Engineer: The target is the death domain of human ankyrin-2. Where does our antibody Fv sit on it?

Analyst: Across a patch of helices and adjoining loops. All structures and binding effects here are computed, not measured.

Engineer: The target sequence is: IEERLAYIADHLGFSWTELARELDFTEEQIHQIRIENPNSLQDQSHALLKYWLERDGKHATDTNLVECLTKINRMDIVHLMETNT

The starting design is: VH: QVQLVESGGGVVRPGRSLRLSCAASGFTFSDYEMNWVRQAPGKGLEWVAYINKDSSNKYYRDSVKGRFTISRDDSKNTLYLQMNSLRTEDTAVYYCARGTRRYVGDYPGQYVMDVWGLGTTVTVSS VL: DIVMTQSPLSLSVTPGEPASISCRSSQSLSGFFRPASLDWYLQKPGHSPQLLIYLVSNRFSGVPDRFSGSGSGTEYTLKISRVEAEDVGVYYCMQDSPDTTTFGQGTKLEIK

Modelled complex:
Amino acid sequence: IEERLAYIADHLGFSWTELARELDFTEEQIHQIRIENPNSLQDQSHALLKYWLERDGKHATDTNLVECLTKINRMDIVHLMETNT
Amino acid sequence: QVQLVESGGGVVRPGRSLRLSCAASGFTFSDYEMNWVRQAPGKGLEWVAYINKDSSNKYYRDSVKGRFTISRDDSKNTLYLQMNSLRTEDTAVYYCARGTRRYVGDYPGQYVMDVWGLGTTVTVSS
Amino acid sequence: DIVMTQSPLSLSVTPGEPASISCRSSQSLSGFFRPASLDWYLQKPGHSPQLLIYLVSNRFSGVPDRFSGSGSGTEYTLKISRVEAEDVGVYYCMQDSPDTTTFGQGTKLEIK
């Protein structure tokens, strides 16, 4: 899953905040990620997925992530995960 | 209506094997994570093993790693625990427990064990 | 591994009086991006465990409001404002960390 996380982070762009909400991050937590990574959407996206994995641990699965990406209309990223990480 | 029923417990000698089953009903089994928790006679609760929804993640307490295997068959709504190389300290009532995510307003949810079975007794003695 | 230490291990309470049970973890259970996954379970005599409190302070469905939870960092407390006969049993705290799940030793609550 960790290799796939790097792939996803590189492609999220502005959608990382929509993904964060689907992964149950609060607006305060999203704000903190912006503050910590002020100049890069990629860094913000990588930080989100790192915190998600650290928070959910054994509960964080590819299946859950695919469901969340689908809900935010990012099937393009789901397709990338299926073809190669 | 939501129900978990364990079976497969018994009396065995050290070094032998048992396979426990947990039959689920009244809910969509494949939507839930599952746990085994045991309780030795007169003792407290002890988590044993965890399996996620698609079986991609399995975790075990250190004392059972390499000896116990958790698995699930979603087509049969059944959780399993294969227990090999049993020891006297494995003597306990074994519970299966359903894991679900709980939400608190806007805060991130966490996983709890909200439904437990009645338990099946495993006795390992010479 | 995170060790959960409960105190007291046994408690005898007069009906109608308050009770307090402590649970200490060997490491902090909380962070800004990860709320403390600290739960309380009750095992009544002859029954399977049942969930009482989740995420430190949230009562599970059907749990009376005389039960309350609090705490942060490494120190957590379950309080019962007025103990009733039905509250008899063994109380366990539990943490759910990314790799493991650990229970405290249990606190047996009895009626005087």

Numbering is sequential along each chain, not an antibody scheme, and residues without a chain label are the target's. What does light-chain Phe33→Tyr do? The phenylalanine lies against target Phe25, Gln29, Gln32, Ile33 and Tyr51.

Analyst: It ranks better and becomes the parent, the design that edits build on. The ring trades Phe25 for Glu36, to which it hydrogen-bonds. That bond may help in this setting.

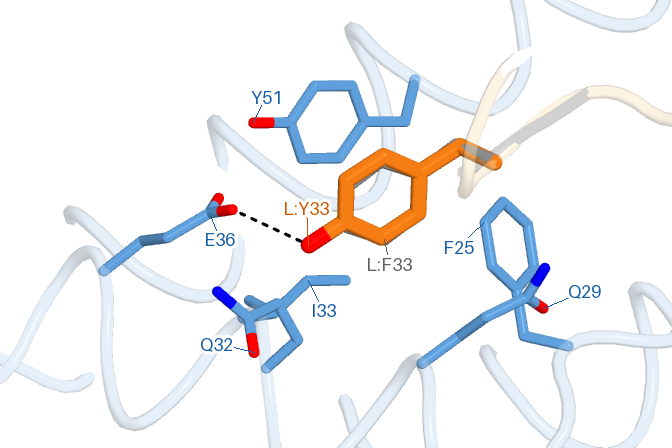
Light-chain Phe33→Tyr near Glu36 and Tyr51, with the old side chain gray, the new orange and target residues blue. In every panel, a dashed line is a polar contact in that particular model; the text goes by what most predictions agree on, which may be fewer bonds.

Engineer: And heavy-chain Asn52→Ser + Lys58→Ile with light-chain Arg34→Lys + Ser37→Thr? The asparagine touches Thr61 and the arginine Arg55; the others have no stable contact.

Analyst: A predicted gain, and all four carry forward. The new lysine stays against Arg55, while heavy-chain Asp54 settles onto Thr61 and Thr63. The smaller serine may make room, but no edit is isolated.

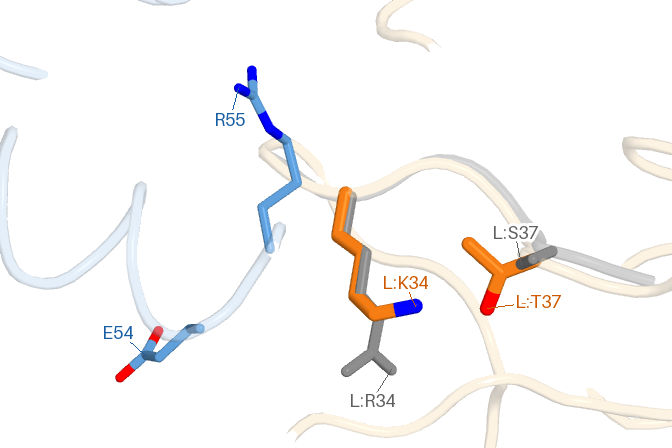
Light-chain Arg34→Lys + Ser37→Thr beside Glu54 and Arg55.

Engineer: What about heavy-chain Arg101→Lys + Arg102→Val + Val112→Ile with light-chain Thr101→Ser? Heavy-chain Arg101 pairs with Asp24 near the like-charged Arg55, and the threonine hydrogen-bonds to Lys58.

Analyst: It ranks level, so the parent stays. Both bonds fade, perhaps offset by a new one from the heavy-chain Gly109 backbone to Asp24.

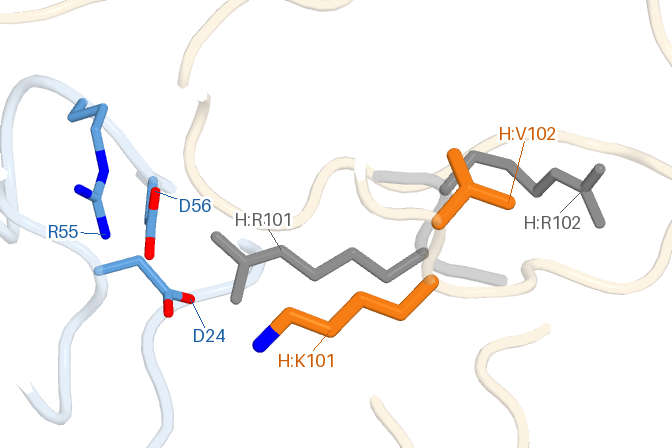
Heavy-chain Arg101→Lys + Arg102→Val with Asp24, Arg55 and Asp56.

Engineer: Heavy-chain Asp54→Gln with light-chain Phe32→Leu + Lys34→Gln + Pro98→Tyr? In order, the old residues meet Thr61 and Thr63, the helix around Gln29, Arg55, and the Lys58 backbone.

Analyst: That scores far below the parent. Leucine covers less helix, and light-chain positions 97, 98 and 100 lose their backbone bonds to Lys58. The rigid proline may have shaped that loop.

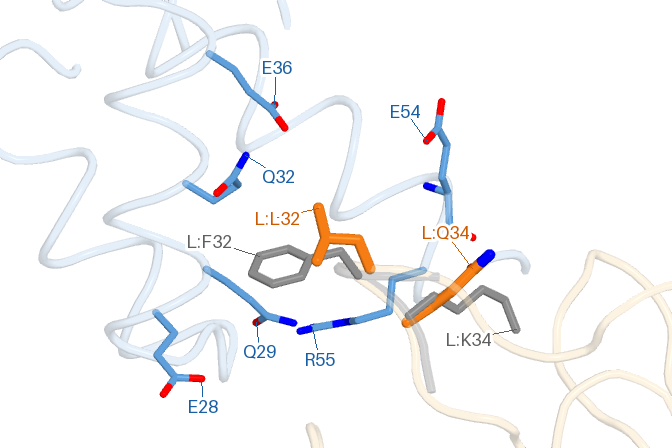
Light-chain Phe32→Leu + Lys34→Gln near Gln29, Gln32 and Arg55.

Engineer: Take heavy-chain Glu33→His + Asn57→Thr + Arg101→Tyr + Asp106→His. The glutamate bonds to His59, the asparagine to the Lys58 and Ala60 backbones, and the arginine to Asp24; the aspartate grazes Thr26.

Analyst: It ranks worse. The bonds to His59 and Ala60 go, and the Asp24 salt bridge becomes a hydrogen bond. Any of these could contribute.

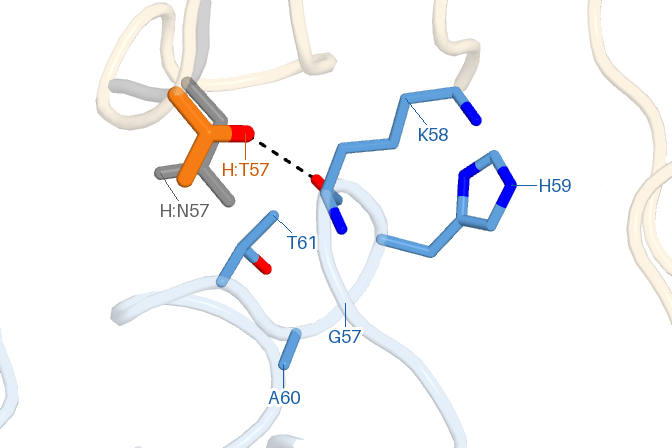
Heavy-chain Asn57→Thr beside the target loop from Gly57 to Thr61.

Engineer: How about heavy-chain Ser52→Leu + Tyr111→Trp with light-chain Tyr33→Phe + Ser97→Glu? The heavy-chain serine brushes Lys58 and Thr61, the tyrosines meet His59 and the Glu36 helix respectively, and the light-chain serine's backbone bonds to Lys58.

Analyst: A large predicted loss. No reliable placement emerges, so contacts cannot explain it.

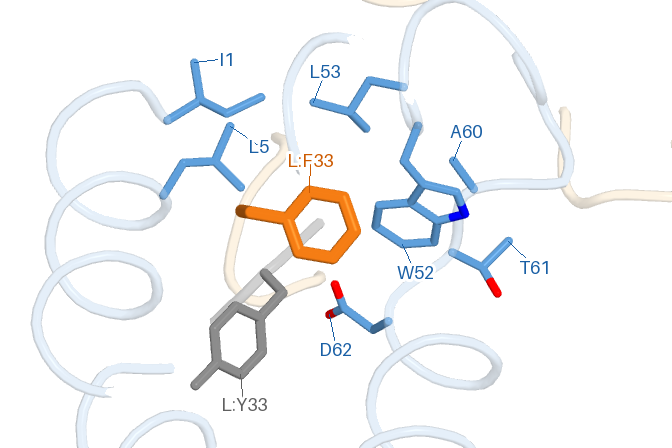
Light-chain Tyr33→Phe near Trp52 and Leu53, with the parent overlaid on the variant's pose.

Engineer: Heavy-chain Asn57→Leu alone, replacing the amide that bonds to the Lys58 and Ala60 backbones?

Analyst: It is predicted to be harmful. Leucine rests against Lys58 and Thr61 but makes neither bond. This stretch of backbone probably prefers a polar partner to a hydrocarbon of similar size.

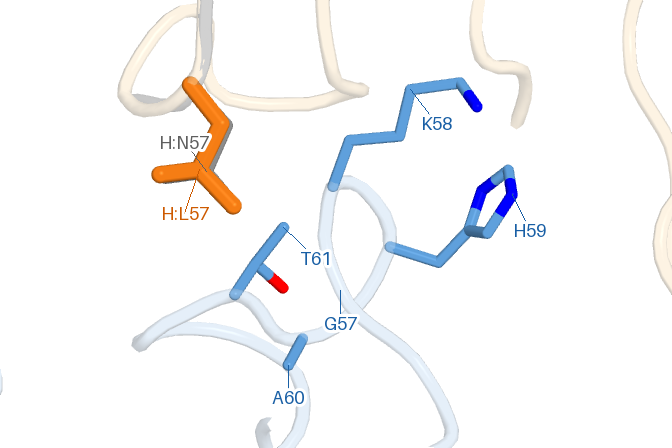
Heavy-chain Asn57→Leu with Lys58, Ala60 and Thr61.

Engineer: And heavy-chain Asp54→Ser? The aspartate touches Thr61 and hydrogen-bonds to Thr63.

Analyst: Predicted to be harmless, though it is not kept. Serine makes no lasting contact, which suggests that those interactions contribute little overall.

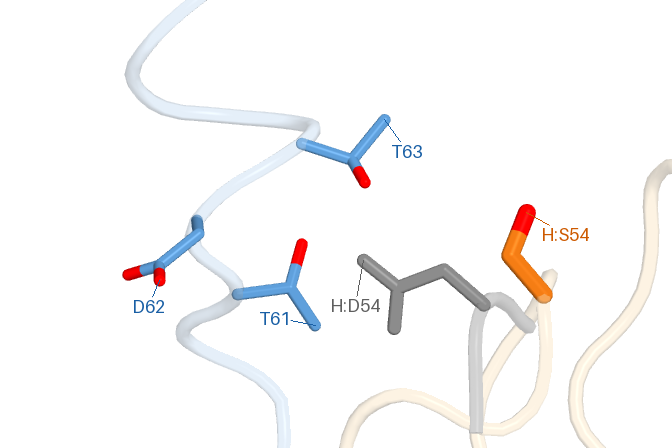
Heavy-chain Asp54→Ser near Thr61, Asp62 and Thr63.

Engineer: Light-chain Tyr33→Phe + Lys34→Arg + Asn58→Lys + Thr100→Ile? The tyrosine bonds to Glu36, the lysine touches Arg55, and the threonine's backbone bonds to Lys58.

Analyst: This variant comes out behind in the prediction. Arginine adds a bond to the Arg55 backbone, but those to Glu36 and Lys58 disappear, as does the salt bridge from heavy-chain Arg101 to Asp24. The cost may be shared.

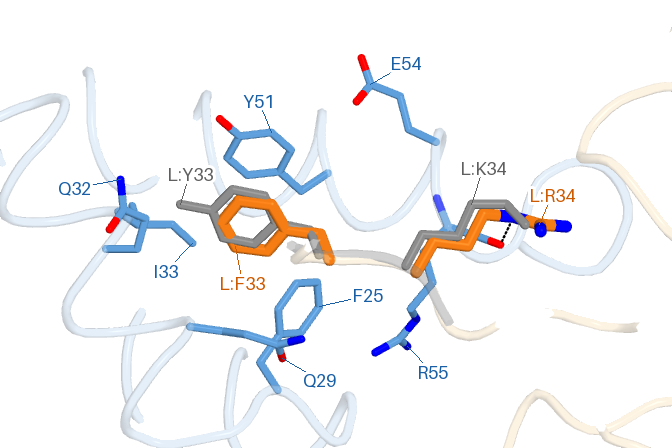
Light-chain Tyr33→Phe + Lys34→Arg with Phe25, Tyr51 and Arg55.

Engineer: Consider heavy-chain Tyr111→Trp with light-chain Tyr33→Phe + Lys34→Ile + Ser97→Asp. Their present partners include His59, Glu36, Arg55 and Lys58, respectively.

Analyst: It ranks far worse. The pose is too uncertain to supply contacts or a reason.

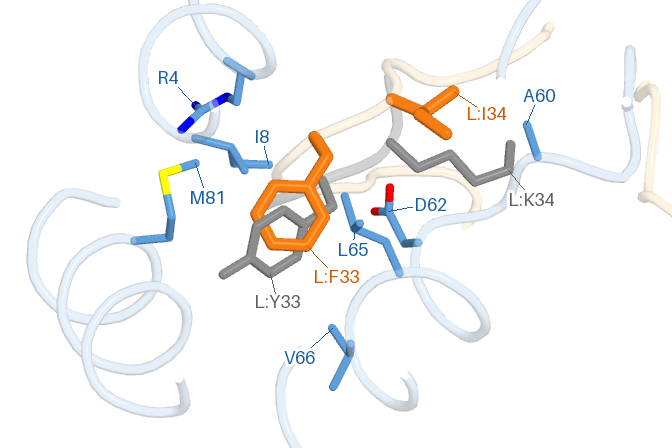
Light-chain Tyr33→Phe + Lys34→Ile near Arg4 and Leu65, with the parent overlaid on the variant's pose.

Engineer: What of heavy-chain Tyr50→Asp? The tyrosine lies against Lys58 and His59 and bonds to the Lys58 backbone.

Analyst: It scores below the parent. Aspartate forms a salt bridge with Lys58 but gives up the backbone bond and His59, and light-chain Ser97 and Thr100 release Lys58. A charge pair apparently cannot replace the ring's fit.

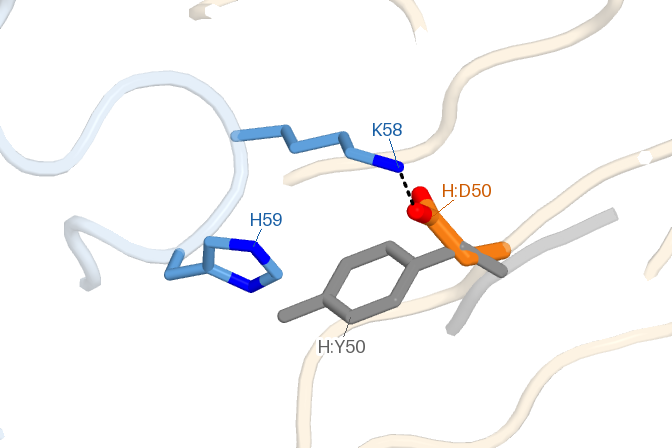
Heavy-chain Tyr50→Asp beside Lys58 and His59.

Engineer: Heavy-chain Lys53→Ala + Gly99→Ala with light-chain Gly31→Asn + Asp99→Ser? None of the four consistently touches the target.

Analyst: It comes out slightly ahead in the prediction and becomes the parent. Light-chain Ser99 only grazes Lys58, so contacts do not explain the gain. Replacing glycines might steady the loops.

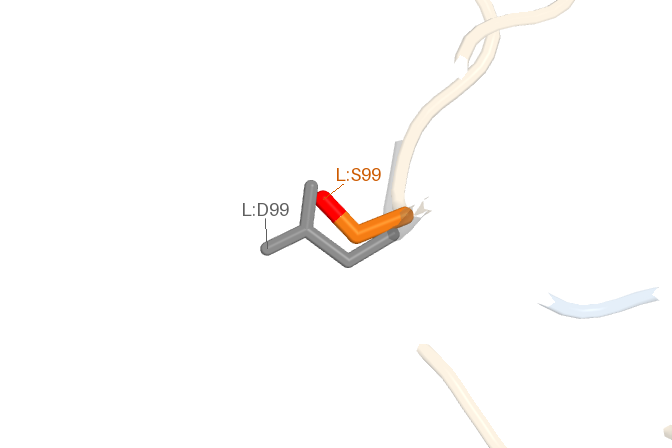
Light-chain Asp99→Ser, with no target residue near enough to draw.

Engineer: And heavy-chain Tyr59→Glu + Pro108→Asp with light-chain Tyr33→Thr + Thr101→Phe? The first and last meet Lys58, the proline Asp24 and Arg55, and the light-chain tyrosine the Glu36 helix.

Analyst: A predicted loss. The aspartate pairs with Arg55 but sits near the negative Asp24. Threonine leaves the helix for Phe25, Tyr51 and Arg55, and phenylalanine touches Lys58 without bonding. Both repulsion and lost contacts may matter.

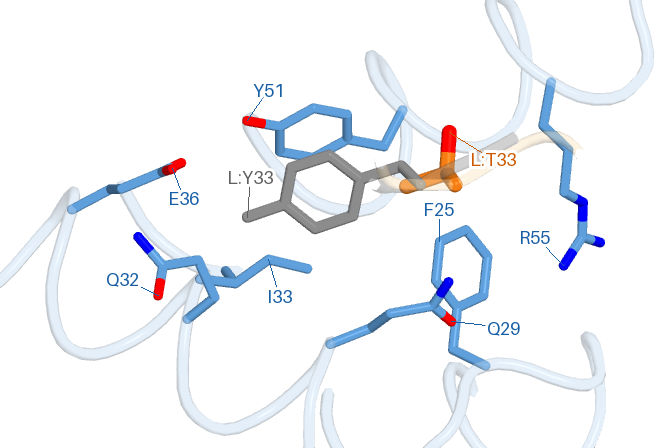
Light-chain Tyr33→Thr with Phe25, Glu36, Tyr51 and Arg55.

Engineer: Heavy-chain Glu33→His + Asn57→Val + Tyr103→Lys + Pro108→Asn? The first two bond to the loop around His59, the tyrosine skims Asp24, and the proline rests on Asp24 and Arg55.

Analyst: It ranks worse. Histidine and valine touch that loop without hydrogen bonds, and the proline's packing is largely gone. Valine plausibly shares leucine's shortcoming there.

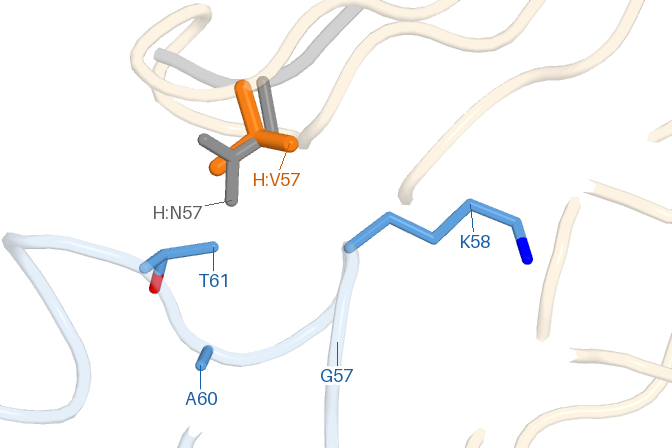
Heavy-chain Asn57→Val near Lys58, Ala60 and Thr61.

Engineer: How does heavy-chain Ser52→Leu + Ala53→Arg with light-chain Tyr33→Phe + Ser99→Asp fare? Only the tyrosine has firm contacts, including Glu36; both serines brush Lys58.

Analyst: It scores below the parent. Phenylalanine swaps Glu36 for Phe25, and heavy-chain Tyr50 loses its bond to the Lys58 backbone. Leucine hardly reaches the target, but its bulk might disturb its neighbors.

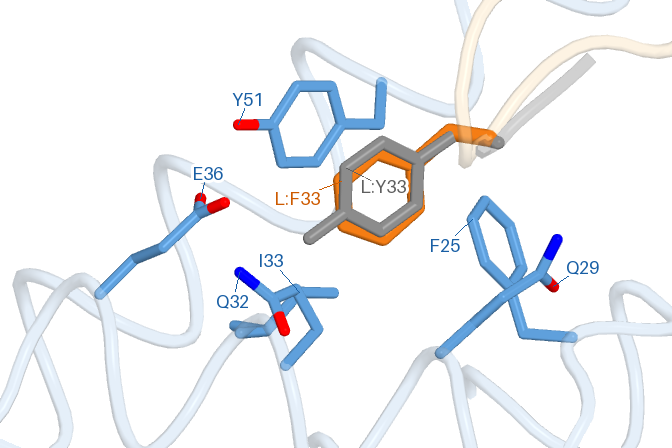
Light-chain Tyr33→Phe among Phe25, Ile33, Glu36 and Tyr51.

Engineer: Heavy-chain Glu33→Gln + Tyr111→Ser with light-chain Lys34→Tyr + Thr100→Trp? The heavy-chain pair contacts His59, the lysine Arg55, and the threonine Lys58.

Analyst: That is predicted to be very harmful. The new tyrosine covers Glu54 and Arg55, but glutamine scarcely meets His59, and light-chain positions 97 and 100 lose their bonds to Lys58. A looser hold on that loop is a likely cause.

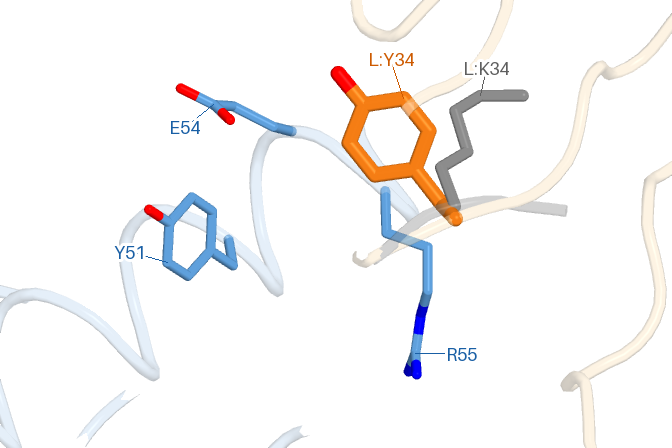
Light-chain Lys34→Tyr beside Tyr51, Glu54 and Arg55.

Engineer: What about heavy-chain Tyr111→Trp with light-chain Tyr33→Phe + Lys34→Phe + Ser97→Asp? The old residues reach His59, Glu36, Arg55 and Lys58, respectively.

Analyst: It falls far behind in the prediction. The antibody sits differently, with both phenylalanines on another surface around Ile1. Tryptophan or the added acid may disrupt the original fit, but their effects cannot be separated.

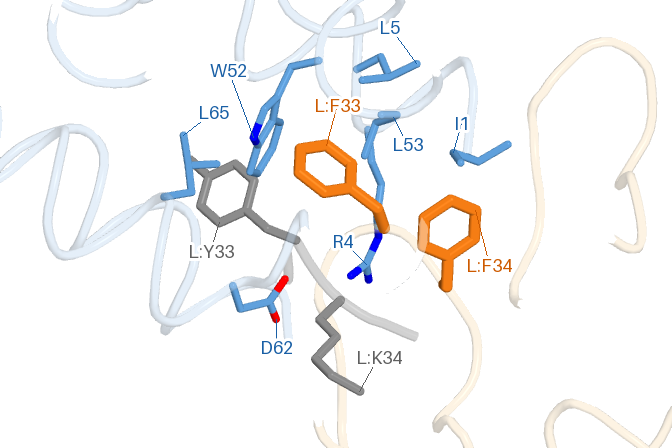
Light-chain Tyr33→Phe + Lys34→Phe near Ile1, Leu5 and Leu53, with the parent overlaid on the variant's pose.

Engineer: Heavy-chain Ser52→Asn + Asn57→Tyr + Pro108→Ser with light-chain Phe32→Tyr? The serine skims Thr61, the asparagine bonds to Lys58 and Ala60, the proline touches Asp24 and Arg55, and the phenylalanine covers Glu28, Gln29 and Gln32.

Analyst: It ranks far worse. Heavy-chain Tyr57 bonds to the Asp62 backbone instead, and the edited residues let go of Arg55 and Glu28. Several losses probably add up.

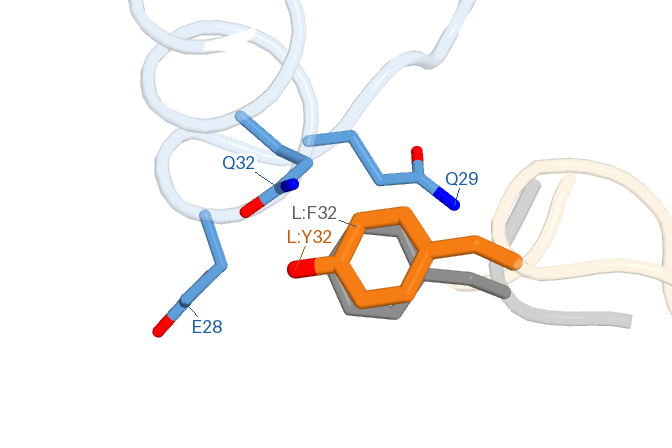
Light-chain Phe32→Tyr with Glu28, Gln29 and Gln32.

Engineer: And light-chain Tyr33→Phe alone? The tyrosine lies along the helix and bonds to Glu36.

Analyst: It scores about the same, and the parent stays. The ring regains Phe25, and heavy-chain Tyr103 bonds to Asp24. The hydroxyl's early benefit seems to depend on context, so this reversal alone is unlikely to explain the losses of variants containing it.

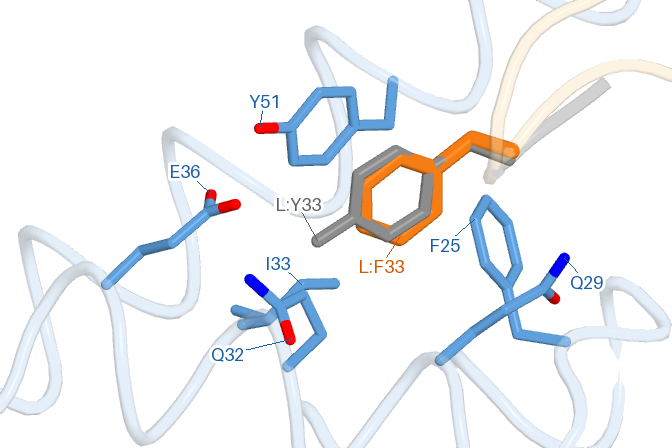
Light-chain Tyr33→Phe near Phe25, Gln32, Glu36 and Tyr51.

Engineer: Which design is best overall?

Analyst: The one with heavy-chain Asn52→Ser + Lys53→Ala + Lys58→Ile + Gly99→Ala and light-chain Gly31→Asn + Phe33→Tyr + Arg34→Lys + Ser37→Thr + Asp99→Ser. It ranks far better than the start, with moderate confidence in its predicted interface.

Its sequence is: VH: QVQLVESGGGVVRPGRSLRLSCAASGFTFSDYEMNWVRQAPGKGLEWVAYISADSSNIYYRDSVKGRFTISRDDSKNTLYLQMNSLRTEDTAVYYCARATRRYVGDYPGQYVMDVWGLGTTVTVSS VL: DIVMTQSPLSLSVTPGEPASISCRSSQSLSNFYKPATLDWYLQKPGHSPQLLIYLVSNRFSGVPDRFSGSGSGTEYTLKISRVEAEDVGVYYCMQDSPSTTTFGQGTKLEIK

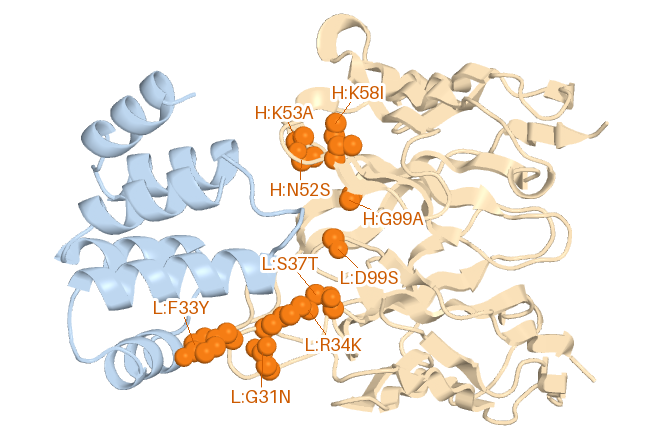
The whole final complex, with the target pale blue, the binder pale orange and side chains that differ from the start as orange spheres.

Engineer: What does this target want from a binder?

Analyst: The predictions favor a close, hydrogen-bonded fit around target Lys58 and His59. Single edits support heavy-chain Tyr50, a ring that also bonds, and heavy-chain Asn57, an amide suited to the target's backbone. Heavy-chain Glu33 and Tyr111 and the light-chain loop from Asp96 to Thr101 complete that fit, though their case rests on contacts and combined edits.

On the helices, the predictions favor aromatic rings at light-chain positions 32 and 33, with tyrosine or phenylalanine serving at the latter. Heavy-chain Pro108 and light-chain Lys34 cover Arg55, while heavy-chain position 54 tolerates serine.

They disfavor a hydrophobic residue at heavy-chain position 57, trading heavy-chain Tyr50 for a salt bridge, and combinations that put tryptophan at heavy-chain position 111 and an acid at light-chain position 97.